# A minibinder for Vanrija 2',3'-cyclic-nucleotide 3'-phosphodiesterase

The target is 2',3'-cyclic-nucleotide 3'-phosphodiesterase from Vanrija.

Target sequence: MGKALEGHCLWLVPTADEVTRLQSLIDTLASQEASAPTFHPHITLLHPLGKESTSPPQAITSTLEAAVAQFNKARGATGPIKLTLDKPVAGEKYFQSVLTPVDESGDKSVALRQLRTAVEDAFDERPAVFYPHLSLLYGDLSHERRLELVAEAEKQLEFPREVVVEDAVVVDINGTAPEWKIVARVKL

Starting binder: FDEDYEHAYKITNYYYDDDELSYYIIYLLFLKNGKWKGYYEENGEIEELSDEDTQYYLEELELQD

Predicted complex (target, then binder):
């Protein structure tokens, strides 16, 4: 069982070393929960596009490139950003069932919020709640079951943990989570 | 839909009913007046969602808190 979406959204994806470790964790948790899908590790940068949901990927990519250029100009730098994934928690939604919030304490999320502002401006998509996180499991599970899976995640990887993000990506989200696919990458 | 809206979101929810794959659809409409309206469709019948259920699905897609 699952939920299918339509259109496109924008993600941040950790570098290959961390993506492999996080993918292994996601796959392990999904193996322990029969209805849980597999999916690519990501932090949602912008919710599913409304105004450009049916735009060609090339147009969405061009807009994202402009947003990244503005972000780099505003911060006076180019290149990867570092984020800290906090300890796993149980959420209350299908798409936020077991997740790792991004640590926003101090200055740790300044670059991330600058990037989010740049994409909101470029796509004219606002105001939206921004709760940056990396999900580990999708599913409609009891709170108790979610807590068991949180404990399992903490046994497999150490948290908090730093991740490096080199790309913002355009994602085709037509279908259920296993069917979602990255269709373009924009280097930070 | 009869409402004057700018764009809409669609969530298709799959489930099994006696070994048969079934589904219902949630529509979330962003109206030109700046408000959201939600609908539920199953088996060709459409019902309006309550404000609370509409808010639930908006939060699920991170469109509103």
């Amino acid at each position: 069982m699952g939920k299918a979406l339509e259109g496109h959204c924008l993600w941040l994806v950790p570098t290959a070393d961390e993506v492999t470790r996080l993918q292994s964790l996601i796959d392990t948790l999904a193996s322990q929960e029969a209805s849980a899908p597999t999916f690519h590790p990501h932090i949602t940068l912008l919710h599913p596009l409304g105004k450009e949901s049916t735009s060609p990927p090339q147009a969405i990519t061009s807009t994202l490139e402009a947003a990244v250029a503005q972000f780099n100009k505003a911060r006076g730098a180019t290149g990867p950003i570092k984020l800290t994934l906090d300890k796993p928690v149980a959420g209350e939604k299908y798409f936020q069932s077991v997740l790792t919030p991004v640590d926003e304490s101090g200055d740790k999320s300044v670059a991330l919020r600058q990037l989010r502002t740049a994409v909101e401006d470029a796509f004219d998509e606002r105001p939206a709640v921004f709760y940056p996180h990396l999900s580990l499991l999708y599913g409609d599970l009891s709170h108790e079951r979610r807590l068991e899976l949180v404990a399992e995640a903490e046994k497999q990887l150490e948290f908090p943990r730093e991740v490096v993000v080199e790309d913002a990506v355009v994602v085709d989200i037509n279908g259920t989570a296993p069917e979602w696919k990255i269709v373009a990458r924009v280097k930070l | 839909f009869d409402e004057d809206y700018e764009h809409a979101y669609k969530i298709t929810n799959y489930y099994y009913d006696d070994d048969e794959l079934s589904y219902y659809i949630i529509y979330l409409l962003f109206l030109k007046n700046g408000k959201w309206k939600g609908y539920y469709e199953e088996n060709g019948e459409i019902e309006e969602l309550s404000d609370e259920d509409t808010q639930y699905y908006l939060e699920e897609l991170e469109l509103q808190d």

All structures here are computer models, and all effects on binding are predicted from them rather than measured.

## The binder's helix and first strand

Round 1. Following Tyr15Val, Glu60Trp and Gln64Tyr, the binder is predicted to bind far more weakly. The variant cannot be placed reliably, so its contacts are unknown. In the starting helix, Glu60 forms a salt bridge with target Lys3, hydrogen-bonds to the Tyr94 backbone and rests against Phe95. Tryptophan cannot supply that charge, which may contribute.

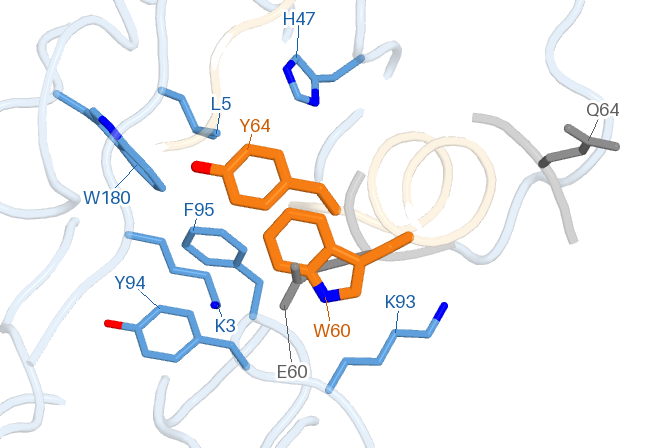
Glu60Trp and Gln64Tyr near target Lys3, Tyr94 and Phe95, with old side chains gray, new ones orange and target residues blue. Throughout, dashed lines are the polar contacts of just the one model drawn; the text counts only contacts that most of the models share.

Round 2. With Tyr15Arg, Glu59Asn and Glu60Gln, predicted affinity is sharply down, and the binding geometry is uncertain. The amides can still hydrogen-bond, but lack the charges that paired Glu59 with target Lys93 and Glu60 with target Lys3.

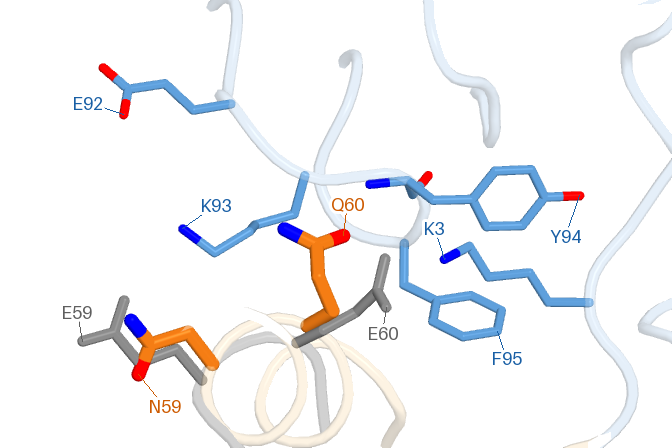
Glu60Gln and Glu59Asn, laid onto the earlier pose, near target Lys3 and Lys93.

Round 3. Here Tyr15Thr and Glu59His greatly lower predicted binding. Position 15 grazes target Met1 before and after, while His59 makes only glancing contact with target Lys93. The lost salt bridge is the likelier cause, though it is not tested alone.

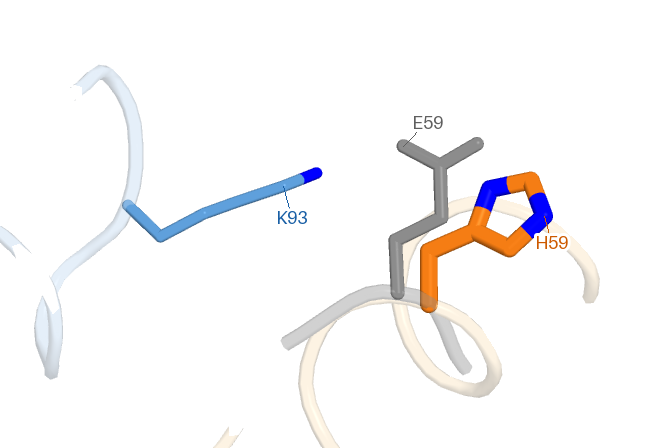
Glu59His beside target Lys93.

Round 4. After Tyr14Leu, Tyr56Leu and Leu63Met, modelled binding is much weaker, with no dependable placement. The original residues make, respectively, a backbone hydrogen bond with target Gly2 and contacts with target Lys93 and His47. Which replacement matters is unresolved.

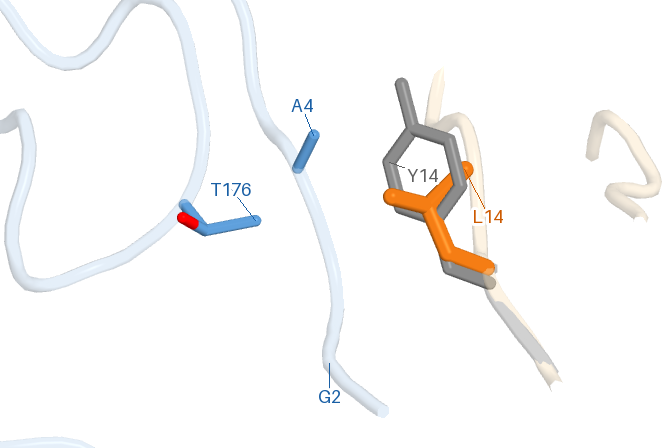
Tyr14Leu, laid onto the earlier pose, near target Gly2, Ala4 and Thr176.

Round 5. For Glu6Lys, Glu60Ala and Asp65Ser, expected affinity is down. Ala60 only brushes target Phe95, giving up the glutamate's salt bridge and hydrogen bond, while positions 6 and 65 stay peripheral. The binder shifts and gains contacts with target residues 51 to 53, apparently too little to compensate.

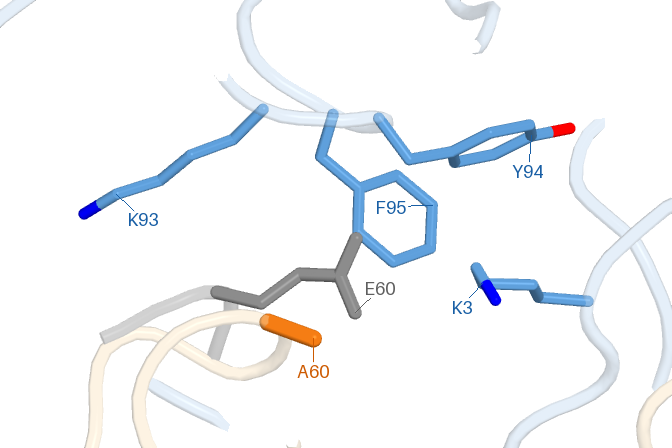
Glu60Ala near target Lys3, Tyr94 and Phe95.

Round 6. Tyr15Lys and Tyr56Leu lower predicted binding steeply, leaving the binder's position uncertain. Leucine offers less surface than the Tyr56 ring that lay against target Lys93, and Lys15 adds positive charge near the target's amino terminus. Either could be responsible.

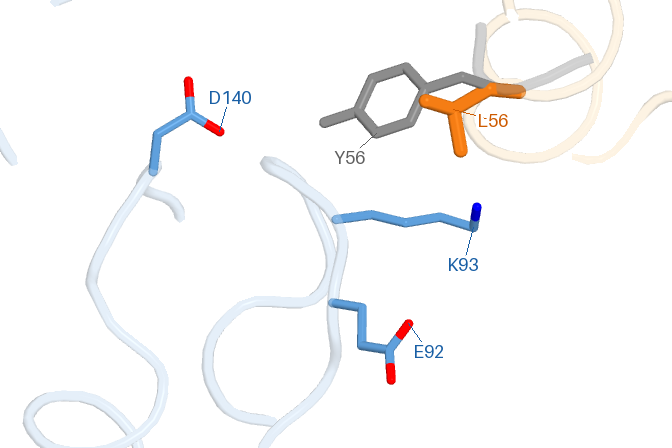
Tyr56Leu near target Glu92 and Lys93.

Round 7. Following Tyr16Phe, Glu60His and Leu63Phe, the binder is expected to bind far more weakly. No trustworthy arrangement emerges. The acid facing target Lys3 is again missing, and a larger ring replaces the leucine that met target His47.

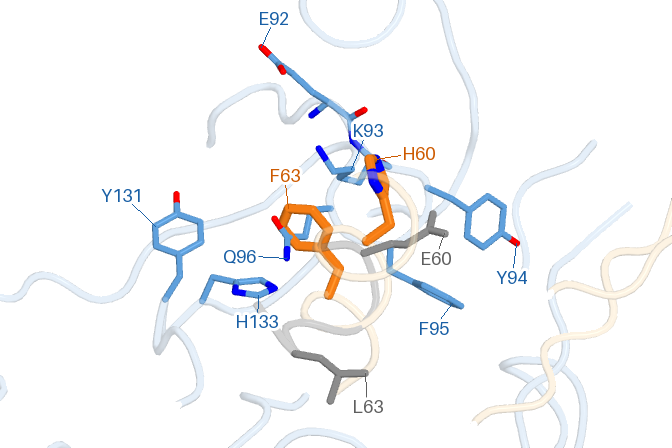
Glu60His and Leu63Phe, laid onto the earlier pose, near target Lys93, Phe95 and Tyr131.

Round 8. With Lys10Arg, Tyr56Pro and Glu62Arg, computed affinity falls sharply. Arg10 preserves the salt bridge to target Glu6, and Arg62 reaches target Leu49 and Pro127. However, Pro56 loses target Lys93, and binder Tyr9 loses its hold on Pro48 and Gly50. Proline, lacking a backbone NH, may also disturb the helix.

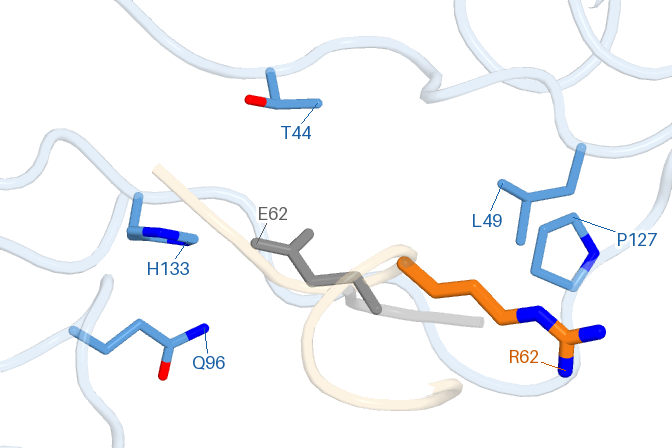
Glu62Arg near target Leu49 and Pro127.

Round 9. Here Glu60Arg, Leu61Val and Leu63Ile greatly reduce predicted binding, and the complex cannot be modelled with confidence. Arginine brings like charge to the position facing target Lys3. The leucines that met target Leu5 and His47 give way to β-branched residues, so charge need not be the whole explanation.

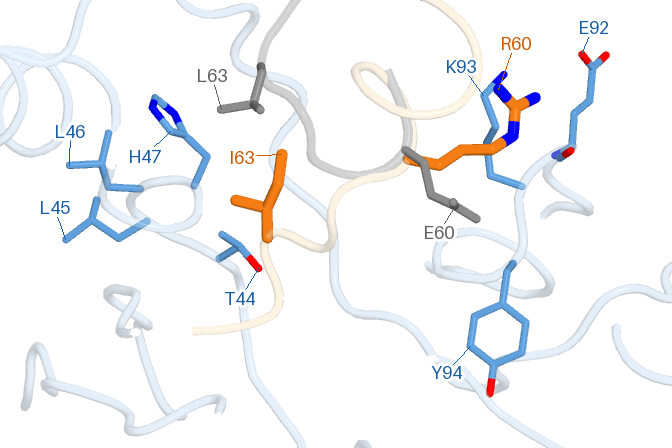
Glu60Arg and Leu63Ile, laid onto the earlier pose, near target His47, Lys93 and Tyr94.

## The end of the helix and the tail

Round 10. Following Leu61Ile, Leu63Gln and Gln64Gly, the binder is predicted to bind more strongly. Ile61 trades target Leu5 for His47 and Pro48, with a backbone hydrogen bond to His47. Gln63 leaves His47 for target Lys93 and Tyr131, and Gly64 bonds through its backbone to target Gln96. Binder Asp65 now reaches Thr44 and Phe95, although Glu59 loses its salt bridge. Glycine's flexibility may let the tail settle into the target. All three replacements enter the running best.

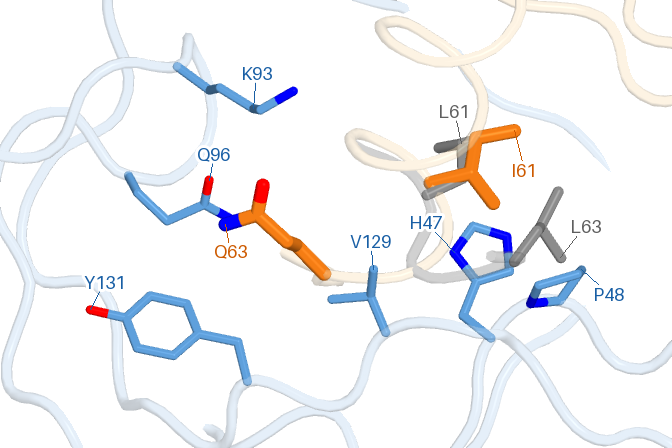
Leu63Gln and Leu61Ile, with the old binder laid onto the new pose, near target His47, Pro48 and Tyr131.

Round 11. With Asn13His, Ile61Asn and Glu62Gln, predicted affinity is down. His13 touches target Lys3 without the former hydrogen bond. Asn61 keeps the backbone bond to target His47, but its contact moves from His47 and Pro48 to Leu49. Gln62 loses the glutamate's bonds to the backbone of target Ala128 and Val129, which a charged acceptor probably suits better.

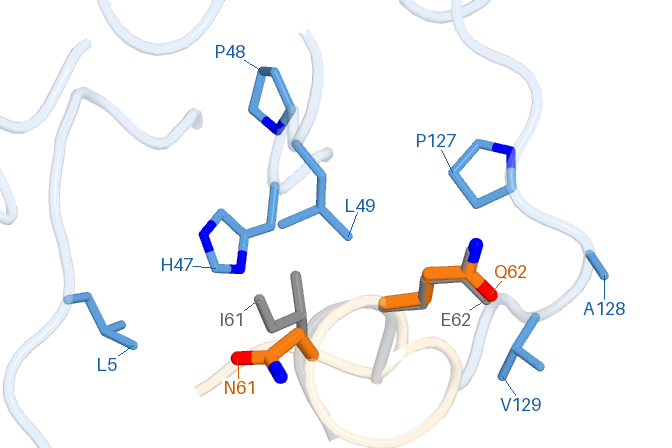
Glu62Gln and Ile61Asn near target His47, Leu49, Ala128 and Val129.

Round 12. Here His7Tyr and Asp65Pro raise predicted binding. Tyr7 moves from target Gly50 to Leu49 and Ser53, hydrogen-bonding to the serine. Asp65 had bonded to target Trp11, His42 and Thr44 through its side chain; Pro65 reaches all three through its backbone. Its ring keeps contact with Phe95 and Trp180 and adds Leu5, Cys9 and Ile173. A compact nonpolar residue plausibly suits this largely hydrophobic pocket better than an acid. Both replacements are carried forward.

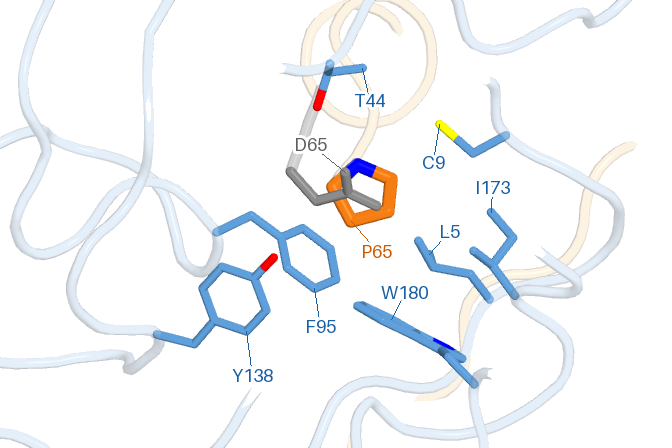
Asp65Pro among target Leu5, Cys9, Phe95, Ile173 and Trp180.

Round 13. After Tyr7Arg, Glu62Leu and Pro65Ile, modelled binding is weaker. Arg7 exchanges the tyrosine's contacts for a salt bridge with target Glu125, but lies near the like-charged Arg126. Leu62 rests on target His47. Ile65 keeps the backbone bonds and most pocket contacts, swapping Cys9 for Pro48. Binder Tyr9 also loses target Glu6 and His47, so the cost may be spread across the interface.

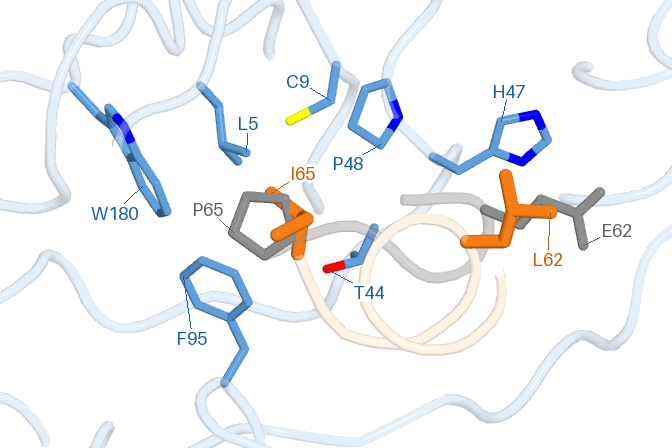
Pro65Ile and Glu62Leu near target Cys9, His47, Pro48 and Trp180.

## The edge strand and the terminal pocket

Round 14. For Tyr5Glu, Ala8Asp and Tyr14Pro, expected affinity is up. Position 5 makes no lasting contact either way. Unlike the alanine, Asp8 engages the target, touching Leu49 and bonding to the Gly50 backbone through both main chain and side chain. Pro14 gives up the backbone bond with target Gly2 but lies against Met1, Gly2 and Lys3. Binder Tyr7 switches from Ser53 to target Glu6. Better seating at both ends of the strand may explain the gain, and all three replacements join the running best.

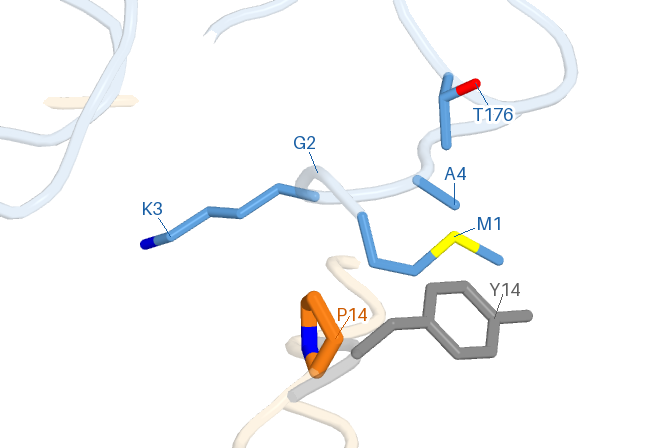
Tyr14Pro beside target Met1, Gly2 and Lys3.

Round 15. Asp8Met, Thr12Ile and Ile61Leu lower predicted binding steeply. Met8 loses the bonds to target Gly50, while Ile12 preserves the backbone pairing with target Ala4. Leu61 still bonds to target His47, but leans on Leu49 instead of Leu5, His47 and Phe95, suggesting that shape matters here as well as hydrophobicity.

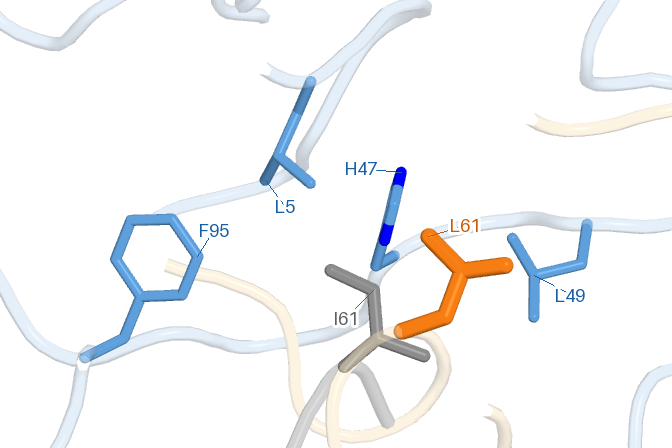
Ile61Leu near target Leu5, His47, Leu49 and Phe95.

Round 16. Following Asp8Met, Thr12Ile and Pro65Ile, the binder is predicted to bind far more weakly. Met8 pairs with the backbone of target Lys51 instead of Gly50, and Ile12 still bonds to Ala4. Ile65 loses target Cys9, His47 and Ile173 and the bond to His42. The replacements at 8 and 12, shared with the previous round, come under suspicion, especially Met8, since binder Tyr9 beside it loses His47 both times.

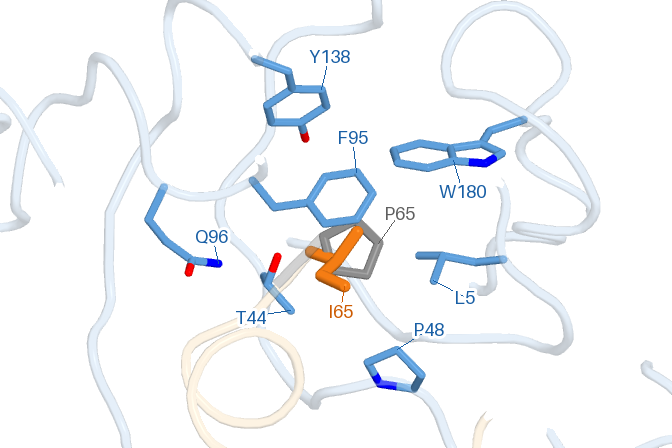
Pro65Ile near target Leu5, Thr44, Phe95 and Trp180.

Round 17. With Asn13Asp, Glu60Asp and Pro65Phe, computed affinity drops sharply. Asp13 gains a salt bridge with target Lys3. The shorter Asp60 pairs with target Lys93 instead of Lys3 and loses its bonds to residues 94 to 96, so charge alone seems insufficient. Phe65 fills the pocket but loses the bond to target Trp11, and the binder shifts, pulling Asp8 off Gly50.

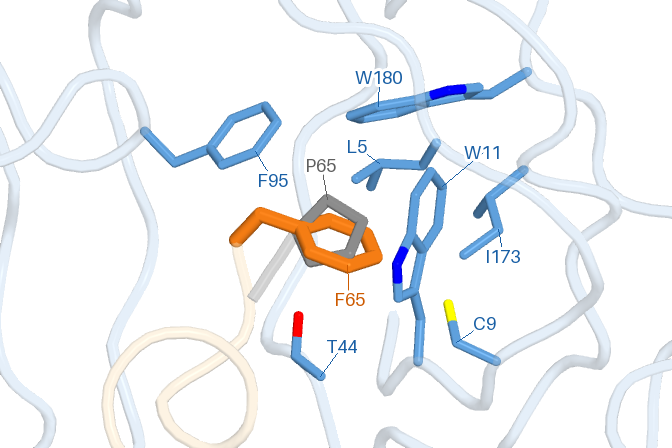
Pro65Phe among target Leu5, Trp11, Phe95 and Trp180.

Round 18. Here Ile11Leu, Pro14Gly and Glu62Leu greatly lower predicted binding. Leu11 leaves target Lys3 and Leu5 for Pro48, and Gly14 pairs with target Ala4 instead of covering residues 1 to 3, as though the strand has slipped. Leu62 cannot make the glutamate's bond to the target Val129 backbone. The binder shifts, and Asp8 again loses Gly50.

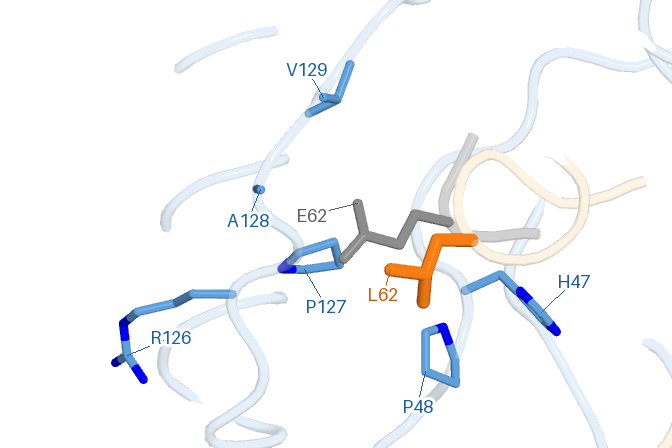
Glu62Leu near target His47, Pro48, Ala128 and Val129.

## What the target asks of a binder

The best design overall comes from round 14 and is predicted to bind far more strongly than the start, with a confidently modelled interface. It carries Tyr5Glu, His7Tyr, Ala8Asp, Tyr14Pro, Leu61Ile, Leu63Gln, Gln64Gly and Asp65Pro.

Final binder: FDEDEEYDYKITNPYYDDDELSYYIIYLLFLKNGKWKGYYEENGEIEELSDEDTQYYLEEIEQGP

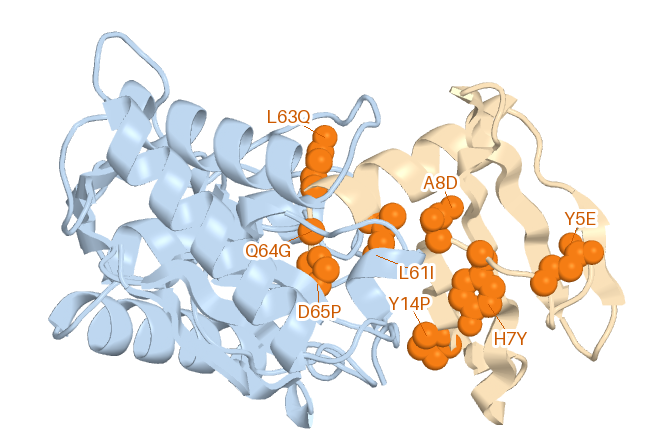
The final complex, with the target pale blue, the binder pale orange and side chains that differ from the start as orange spheres.

Because replacements always come in groups, preferences at single positions are inferences. The predictions favor an edge strand held against the target's first residues, with Thr12 pairing with Ala4, Ile11 against Lys3 and Leu5, and Pro14 covering the end. Binder Lys10 supplies a positive charge for target Glu6, aromatic Tyr9 lies over residues 47 to 49, and Asp8 offers a short acceptor to the Gly50 backbone.

On the helix, they favor Tyr56 and acidic Glu59 at target Lys93, and a full-length glutamate at 60 reaching Lys3 and the loop around Phe95. Position 61 suits isoleucine beside target His47, and 62 a carboxylate for the Val129 backbone. Gln63 and flexible Gly64 lead to a compact terminal proline, with its ring in the hydrophobic pocket and its backbone bonded to target Trp11, His42 and Thr44.

The predictions argue against removing or shortening the helix's acids, putting proline at 56, enlarging the terminal residue, or placing hydrophobic side chains at 8 and 62, where polar ones hold the target's backbone.